# A helical minibinder against Enterococcus phage tail assembly chaperone G

The starting design is an 82-residue, three-helix minibinder that rests mainly through its second and third helices on the target, phage tail assembly chaperone G from Enterococcus. All structures and binding outcomes here are computed, not measured.

Target: MAIKIKFKLNGKNRTFTQQTINARKMRKLFKFYSDMSKVENGETTKSELDVLDDMLILVENFFDDQDVNFDNLLDGLEATELMPTLQDVFEQVAQLGQDEKKI

Starting design: MRRREEAEERFRSKYEAHRRMRESLTGASPFQLLMFDLMFLGIALAYRAYVALGGGSPEEILERLEEYEESYERLYRRLKRR

Co-folded model of the target and the binder:
């Protein structure tokens, strides 16, 4: 399960690829969804900014490449690129698009 | 291999249902729509983990699916209301 993210780093558009998502990374994603369920159930309160920060931290944790981190993501994405970029990464992790059939 | 195909078809049906529900949320903000999509992604991830493990620990995965689906449906009802 390979995932990719694209953002500007040191003045250049870069593409980063994470080849696999191991069980530890998946567990952190499940913890995020558990927290979101608590917010939705009214058990806790989180601001939209806090949720956005959590998403950025998750993306940082998906990639072994240290250049994929919270600050570089915030600096390397235009304001209009942020939400679509996050959604694209999470869709890749969940494989919501159709996968190519392997023969 | 037959089980994998059946699981993928069930997931595709859930994905199509999600798209229809999303289209009905005409008053939701871009952030609200992202949240709705992320709650569905949690369901999709748990479901794919269940398939990948071949039903390895089905009780725990089923509990996660139920929890996520309840929260997902609750969010849908809130967003559809306003």
């Amino acid at each position: 399960m390979a995932i990719k993210i694209k953002f500007k780093l040191n003045g250049k558009n870069r593409t980063f690829t994470q080849q696999t998502i191991n069980a530890r990374k998946m567990r952190k994603l499940f913890k995020f969804y558990s927290d979101m369920s608590k917010v939705e159930n009214g058990e806790t309160t989180k601001s939209e900014l806090d949720v956005l920060d959590d998403m950025l931290i998750l993306v940082e944790n998906f990639f072994d490449d240290q250049d994929v981190n919270f600050d570089n993501l915030l600096d390397g994405l235009e304001a209009t690129e942020l939400m679509p970029t996050l959604q694209d990464v999470f869709e890749q992790v969940a494989q919501l698009g159709q996968d190519e059939k392997k023969i | 291999m037959r089980r994998r195909e059946e699981a993928e078809e069930r997931f595709r049906s859930k994905y199509e249902a999600h798209r229809r529900m999303r289209e009905s949320l005409t008053g939701a903000s871009p952030f609200q729509l992202l949240m709705f999509d992320l709650m569905f992604l949690g369901i999709a991830l748990a479901y794919r983990a269940y398939v990948a493990l071949g039903g390895g620990s089905p009780e725990e995965i089923l509990e996660r699916l139920e929890e996520y689906e309840e929260s997902y449906e609750r969010l849908y009802r809130r967003l559809k209301r306003r």

Binder helix 2 lays F31, L34, L38, L41 and L45 along a largely nonpolar surface that includes target M55, M83 and F90. Helix 3 covers target F30 and Y33 and continues to the polar S37, E40 and N41. Helix 1 touches target L96. Each variant is made from, and compared with, the best design so far, called the reference.

## R12->S and Y68->W

This variant is about level with the reference by the score and is not kept. Binder position 12 has no consistent partner with either residue. W68 covers target F30 and Y33 as tyrosine does, suggesting room for a larger ring but little reward.

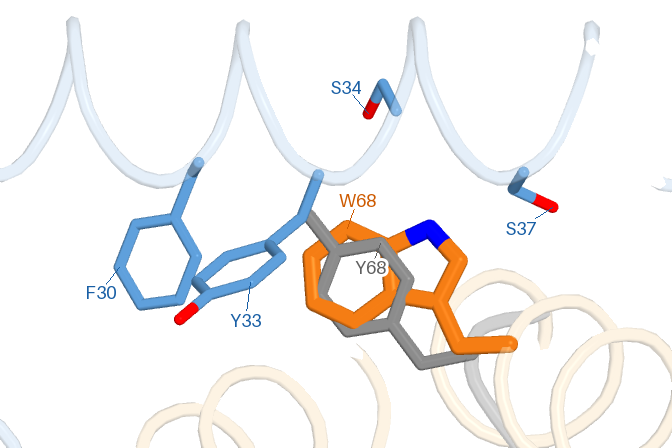
Y68->W beside target F30 and Y33, with the old side chain gray, the new one orange and target residues blue. Each close-up shows one of several predicted models, with close polar atoms joined by dashes; the text follows the consensus of the predictions, so the two can differ.

## L38->I and Y68->F

The pair is expected to enhance affinity and becomes the reference. Binder I38 keeps leucine's contacts with target M55 and F90 and its backbone hydrogen bond to Y33, and now also packs against that ring. F68 stays on target F30 and Y33, so the hydroxyl seems dispensable. Either mutation could supply the gain.

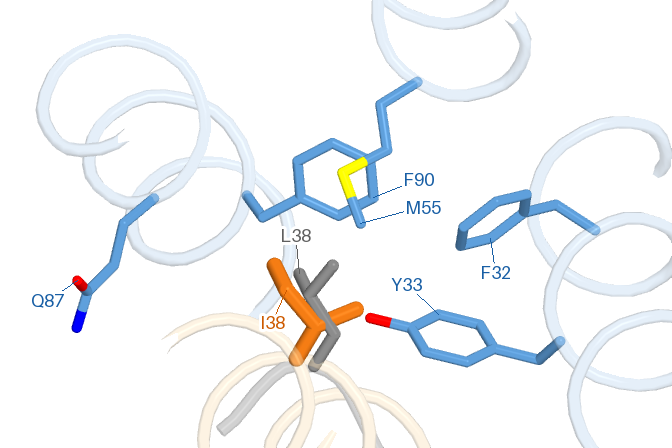
L38->I among target Y33, M55 and F90.

## F31->N and R78->Q

These mutations are predicted to destabilize the complex greatly and are dropped. In the reference, binder F31 lies against target E48, V51, L52 and M83, while R78 forms a salt bridge with target E40. The variant cannot be placed reliably, but losing both a hydrophobic anchor and a charge pair is a plausible cause.

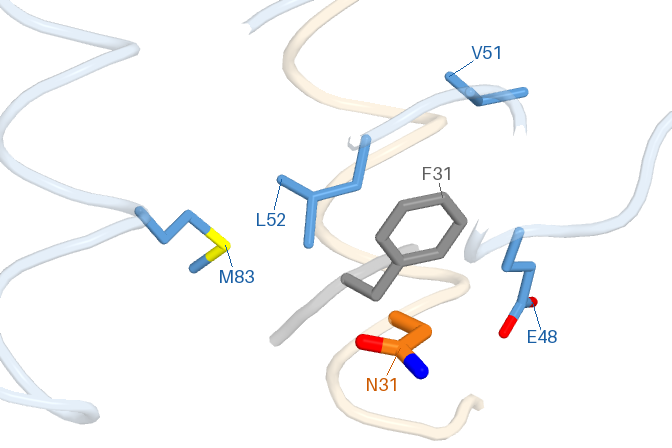
F31->N with target E48, V51, L52 and M83.

## F68->V and L75->V

The variant is inferior by the score, so the reference stands. Binder F68 normally covers target F30 and Y33, and L75 leans on target E40. Short valines may fail to reach these partners and also suit helices less well, though the variant's placement is uncertain.

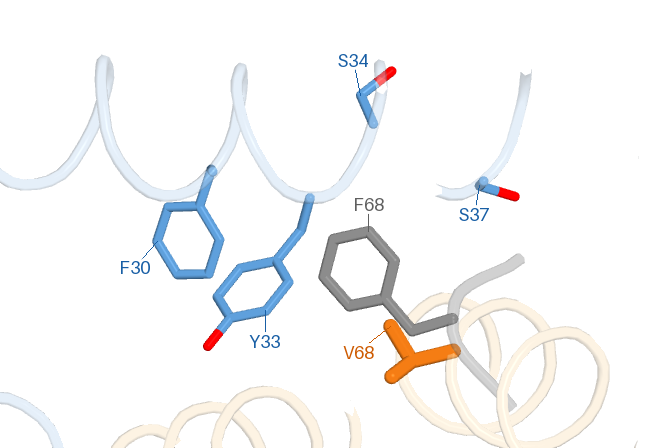
F68->V near target F30 and Y33.

## L41->M and R64->Y

Together these are predicted to stabilize the complex, and both carry forward. Binder M41 retains leucine's contacts with target F90, E91 and A94. Where R64 only grazes target S34, Y64 rests against target F30. That aromatic packing may outweigh the loss of binder M35's contact with target M36 and a backbone hydrogen bond to target Y33, but neither mutation is tested alone.

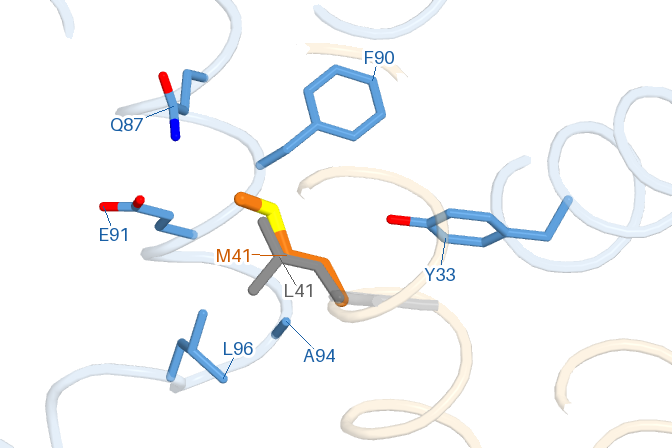
L41->M beside target F90, E91 and A94.

## I38->V and A46->S

This combination is expected to reduce affinity and is set aside. Binder V38 meets target F32, Y33, M55 and F90 just as isoleucine does, and position 46 only brushes target F30 either way. The contacts do not explain the decline; looser filling by valine or a poorly accommodated serine hydroxyl might.

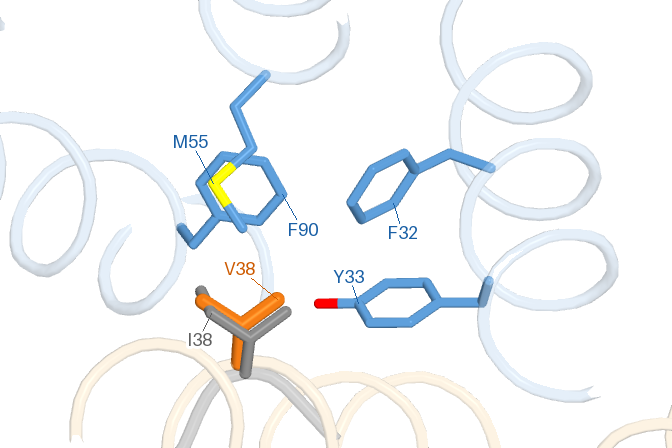
I38->V among target F32, Y33, M55 and F90.

## L45->A and Y64->M

Predicted affinity is essentially unchanged, and the reference stays. Binder A45 gives up leucine's contacts with target M26 and L29 but keeps F30, which M64 also touches in place of tyrosine. A large side chain at 45 appears unnecessary.

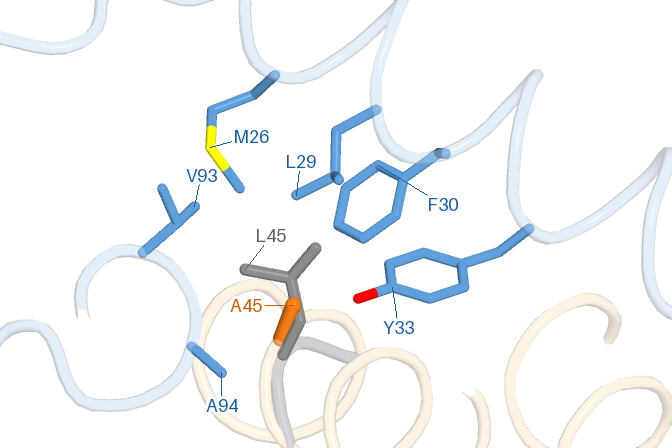
L45->A near target M26, L29 and F30.

## F31->D and L75->Y

By the score this variant is far inferior, and it is discarded. No reliable pose emerges. Aspartate would strip the binder's ring from target V51, L52 and M83 and put a negative charge near target E48. The bulkier Y75, beside target E40, could also contribute.

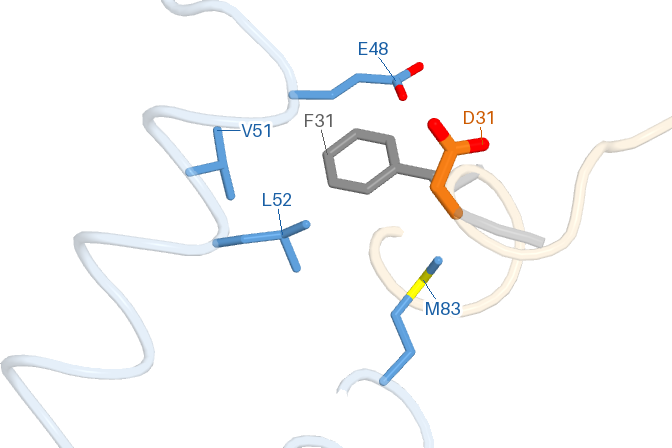
F31->D, laid onto the earlier design's pose, with target E48, V51, L52 and M83.

## L34->F and R78->Y

The pair is predicted to destabilize the complex and is not adopted. Binder F34 adds target L52 to leucine's partners M55, M83 and Q87. Y78, however, loses arginine's salt bridge to target E40 and only skims target G42. The missing charge pair is a likely cost, although several other contacts also shift.

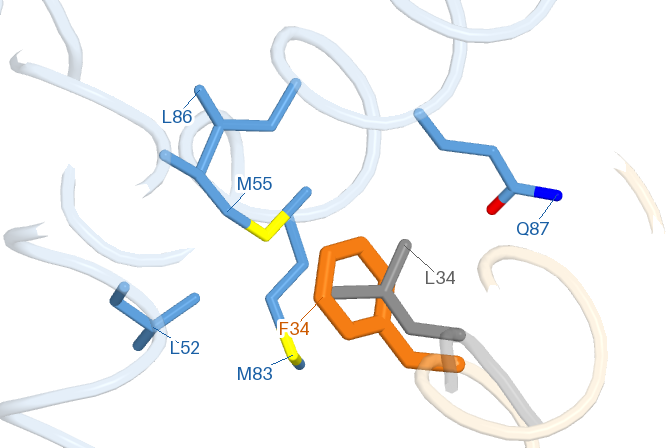
L34->F with target L52, M55, M83 and Q87.

## L34->Y, L45->A and L75->M

This variant is superior by the score and becomes the reference. Binder Y34 keeps target M83 and Q87 while trading M55 for P84. A45 touches target A94 instead of M26, L29 and F30. M75 stays against target E40 and adds a backbone hydrogen bond to it. Contacts change along helix 2, suggesting that it settles differently, and the gain cannot be assigned to one mutation.

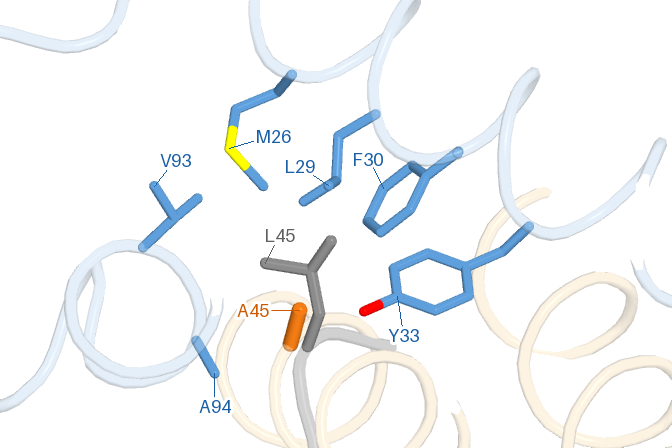
L45->A with target M26, L29, F30 and A94.

## I38->L, E67->R and R78->V

These three are expected to reduce affinity sharply, and none is kept. The variant has no dependable pose. It replaces binder I38 against target Y33, Q87 and F90, reverses the charge of E67, which hydrogen-bonds to target S34, and removes the salt bridge to target E40. Since the starting design accommodates L38, the charge changes are the likelier causes.

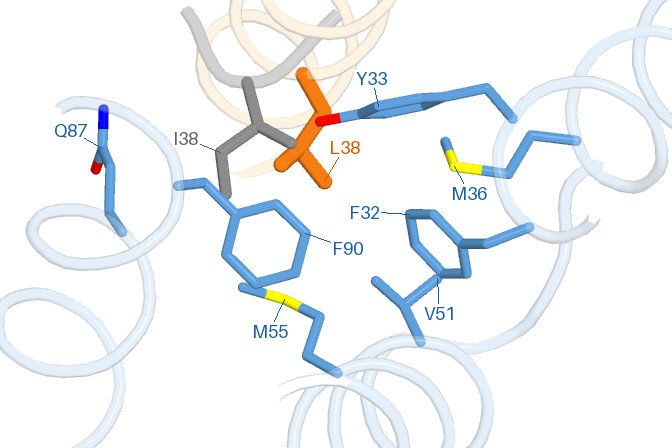
I38->L among target Y33, Q87 and F90.

## R4->L and R74->N

The predicted stability of the complex hardly moves, so the reference is retained. Binder position 4 has no lasting target contact before or after. N74 exchanges arginine's packing against target E40 for a hydrogen bond to target N41, apparently an even trade.

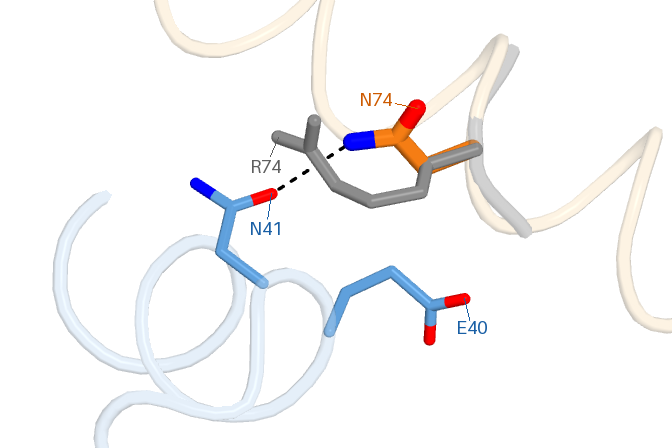
R74->N beside target E40 and N41.

## L53->S and S71->A

The two mutations are expected to enhance affinity and enter the reference. Binder position 53 has no steady partner either way. A71 loses serine's hydrogen bond to target S37 yet still sits against S37 and E40, while binder M39 moves from target M36 to Y33. Alanine's preference for helices may help, but the contacts give no clear explanation.

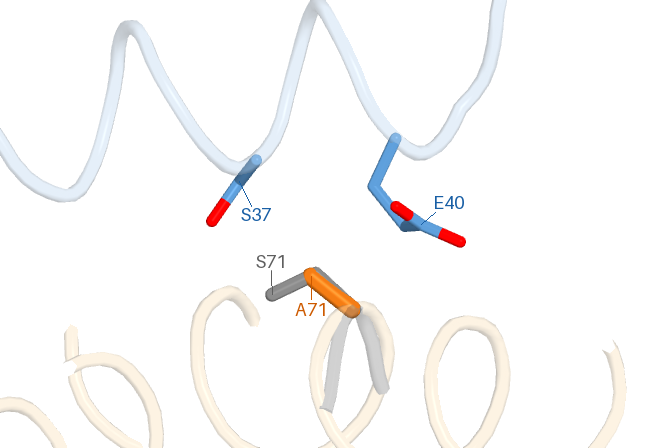
S71->A against target S37 and E40.

## M41->Q, A71->H and R74->E

This set is predicted to destabilize the complex severely and is rejected. With no trustworthy pose, the reasons are tentative. Binder Q41 would put an amide where methionine meets target Q87, F90 and E91. H71 could crowd target S37 and E40, and E74 could repel target E40 where arginine packs against it and bonds to N41.

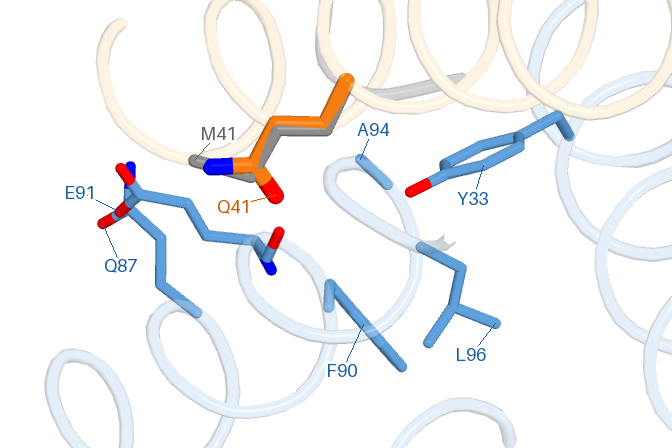
M41->Q near target Q87, F90 and E91.

## S13->A, M41->L and E63->G

By the score the variant roughly ties with the reference, which remains in place. Binder positions 13 and 63 make no regular target contact in either design. L41 keeps target F90 and E91 but loses Q87, suggesting that leucine and methionine serve similarly here.

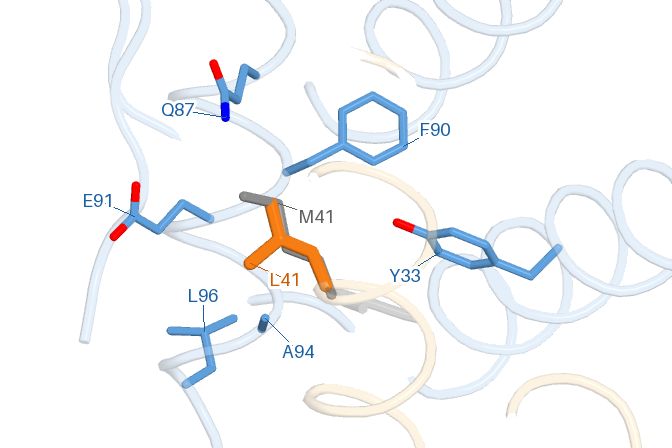
M41->L near target Q87, F90 and E91.

## M39->L and R48->L

The pair is expected to reduce affinity greatly and is not kept. Binder L39 loses methionine's packing against target Y33 and scarcely reaches M36. L48 still touches target Q95 but cannot make arginine's hydrogen bond to the backbone of A94. Binder I38 also loses its backbone hydrogen bond to target Y33, so either mutation may unseat helix 2.

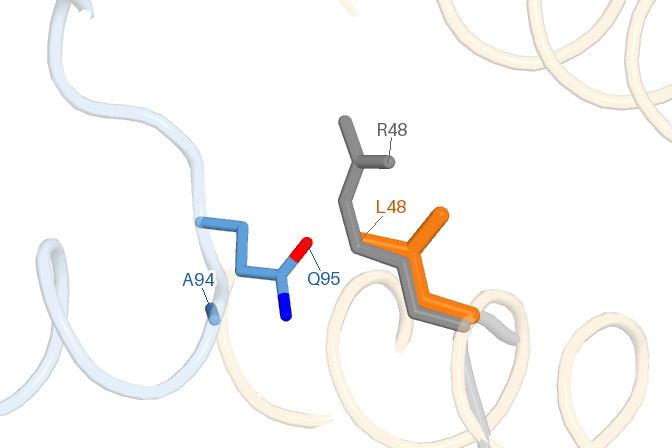
R48->L beside target A94 and Q95.

## The final design

The best design carries L34->Y, L38->I, L41->M, L45->A, L53->S, R64->Y, Y68->F, S71->A and L75->M. It is far superior to the start by the score, and its interface is predicted with confidence.

Final design: MRRREEAEERFRSKYEAHRRMRESLTGASPFQLYMFDIMFMGIAAAYRAYVASGGGSPEEILEYLEEFEEAYERMYRRLKRR

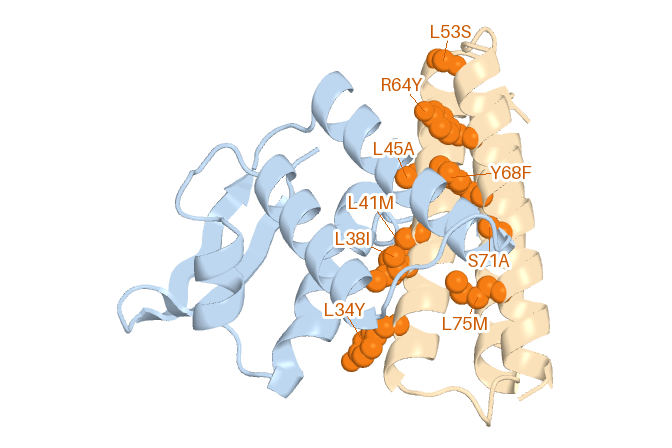
The final complex, with the target pale blue, the binder pale orange and side chains that differ from the start as orange spheres.

## What the predictions favor

Because mutations come in groups, preferences at single positions are inferences. On binder helix 2, the predictions favor an aromatic F31 against target V51 and M83, isoleucine at 38 between target Y33 and F90, and methionine or leucine at 41. They also favor keeping M39 on target Y33 and R48 bonded to the target backbone at A94. Tyrosine at 34 and alanine at 45 fit well together.

On helix 3, they favor an aromatic residue at 68 over target F30 and Y33, tyrosine or methionine at 64, E67 beside target S34, and a small residue at 71. Binder M75 and the positive R78 both engage target E40.

The changes to avoid are those found in variants with lower predicted affinity: polar residues at binder 31 or 41, valine at 38, 68 or 75, bulk at 71, charge reversal at 67 or 74, and loss of arginine at 48 or 78.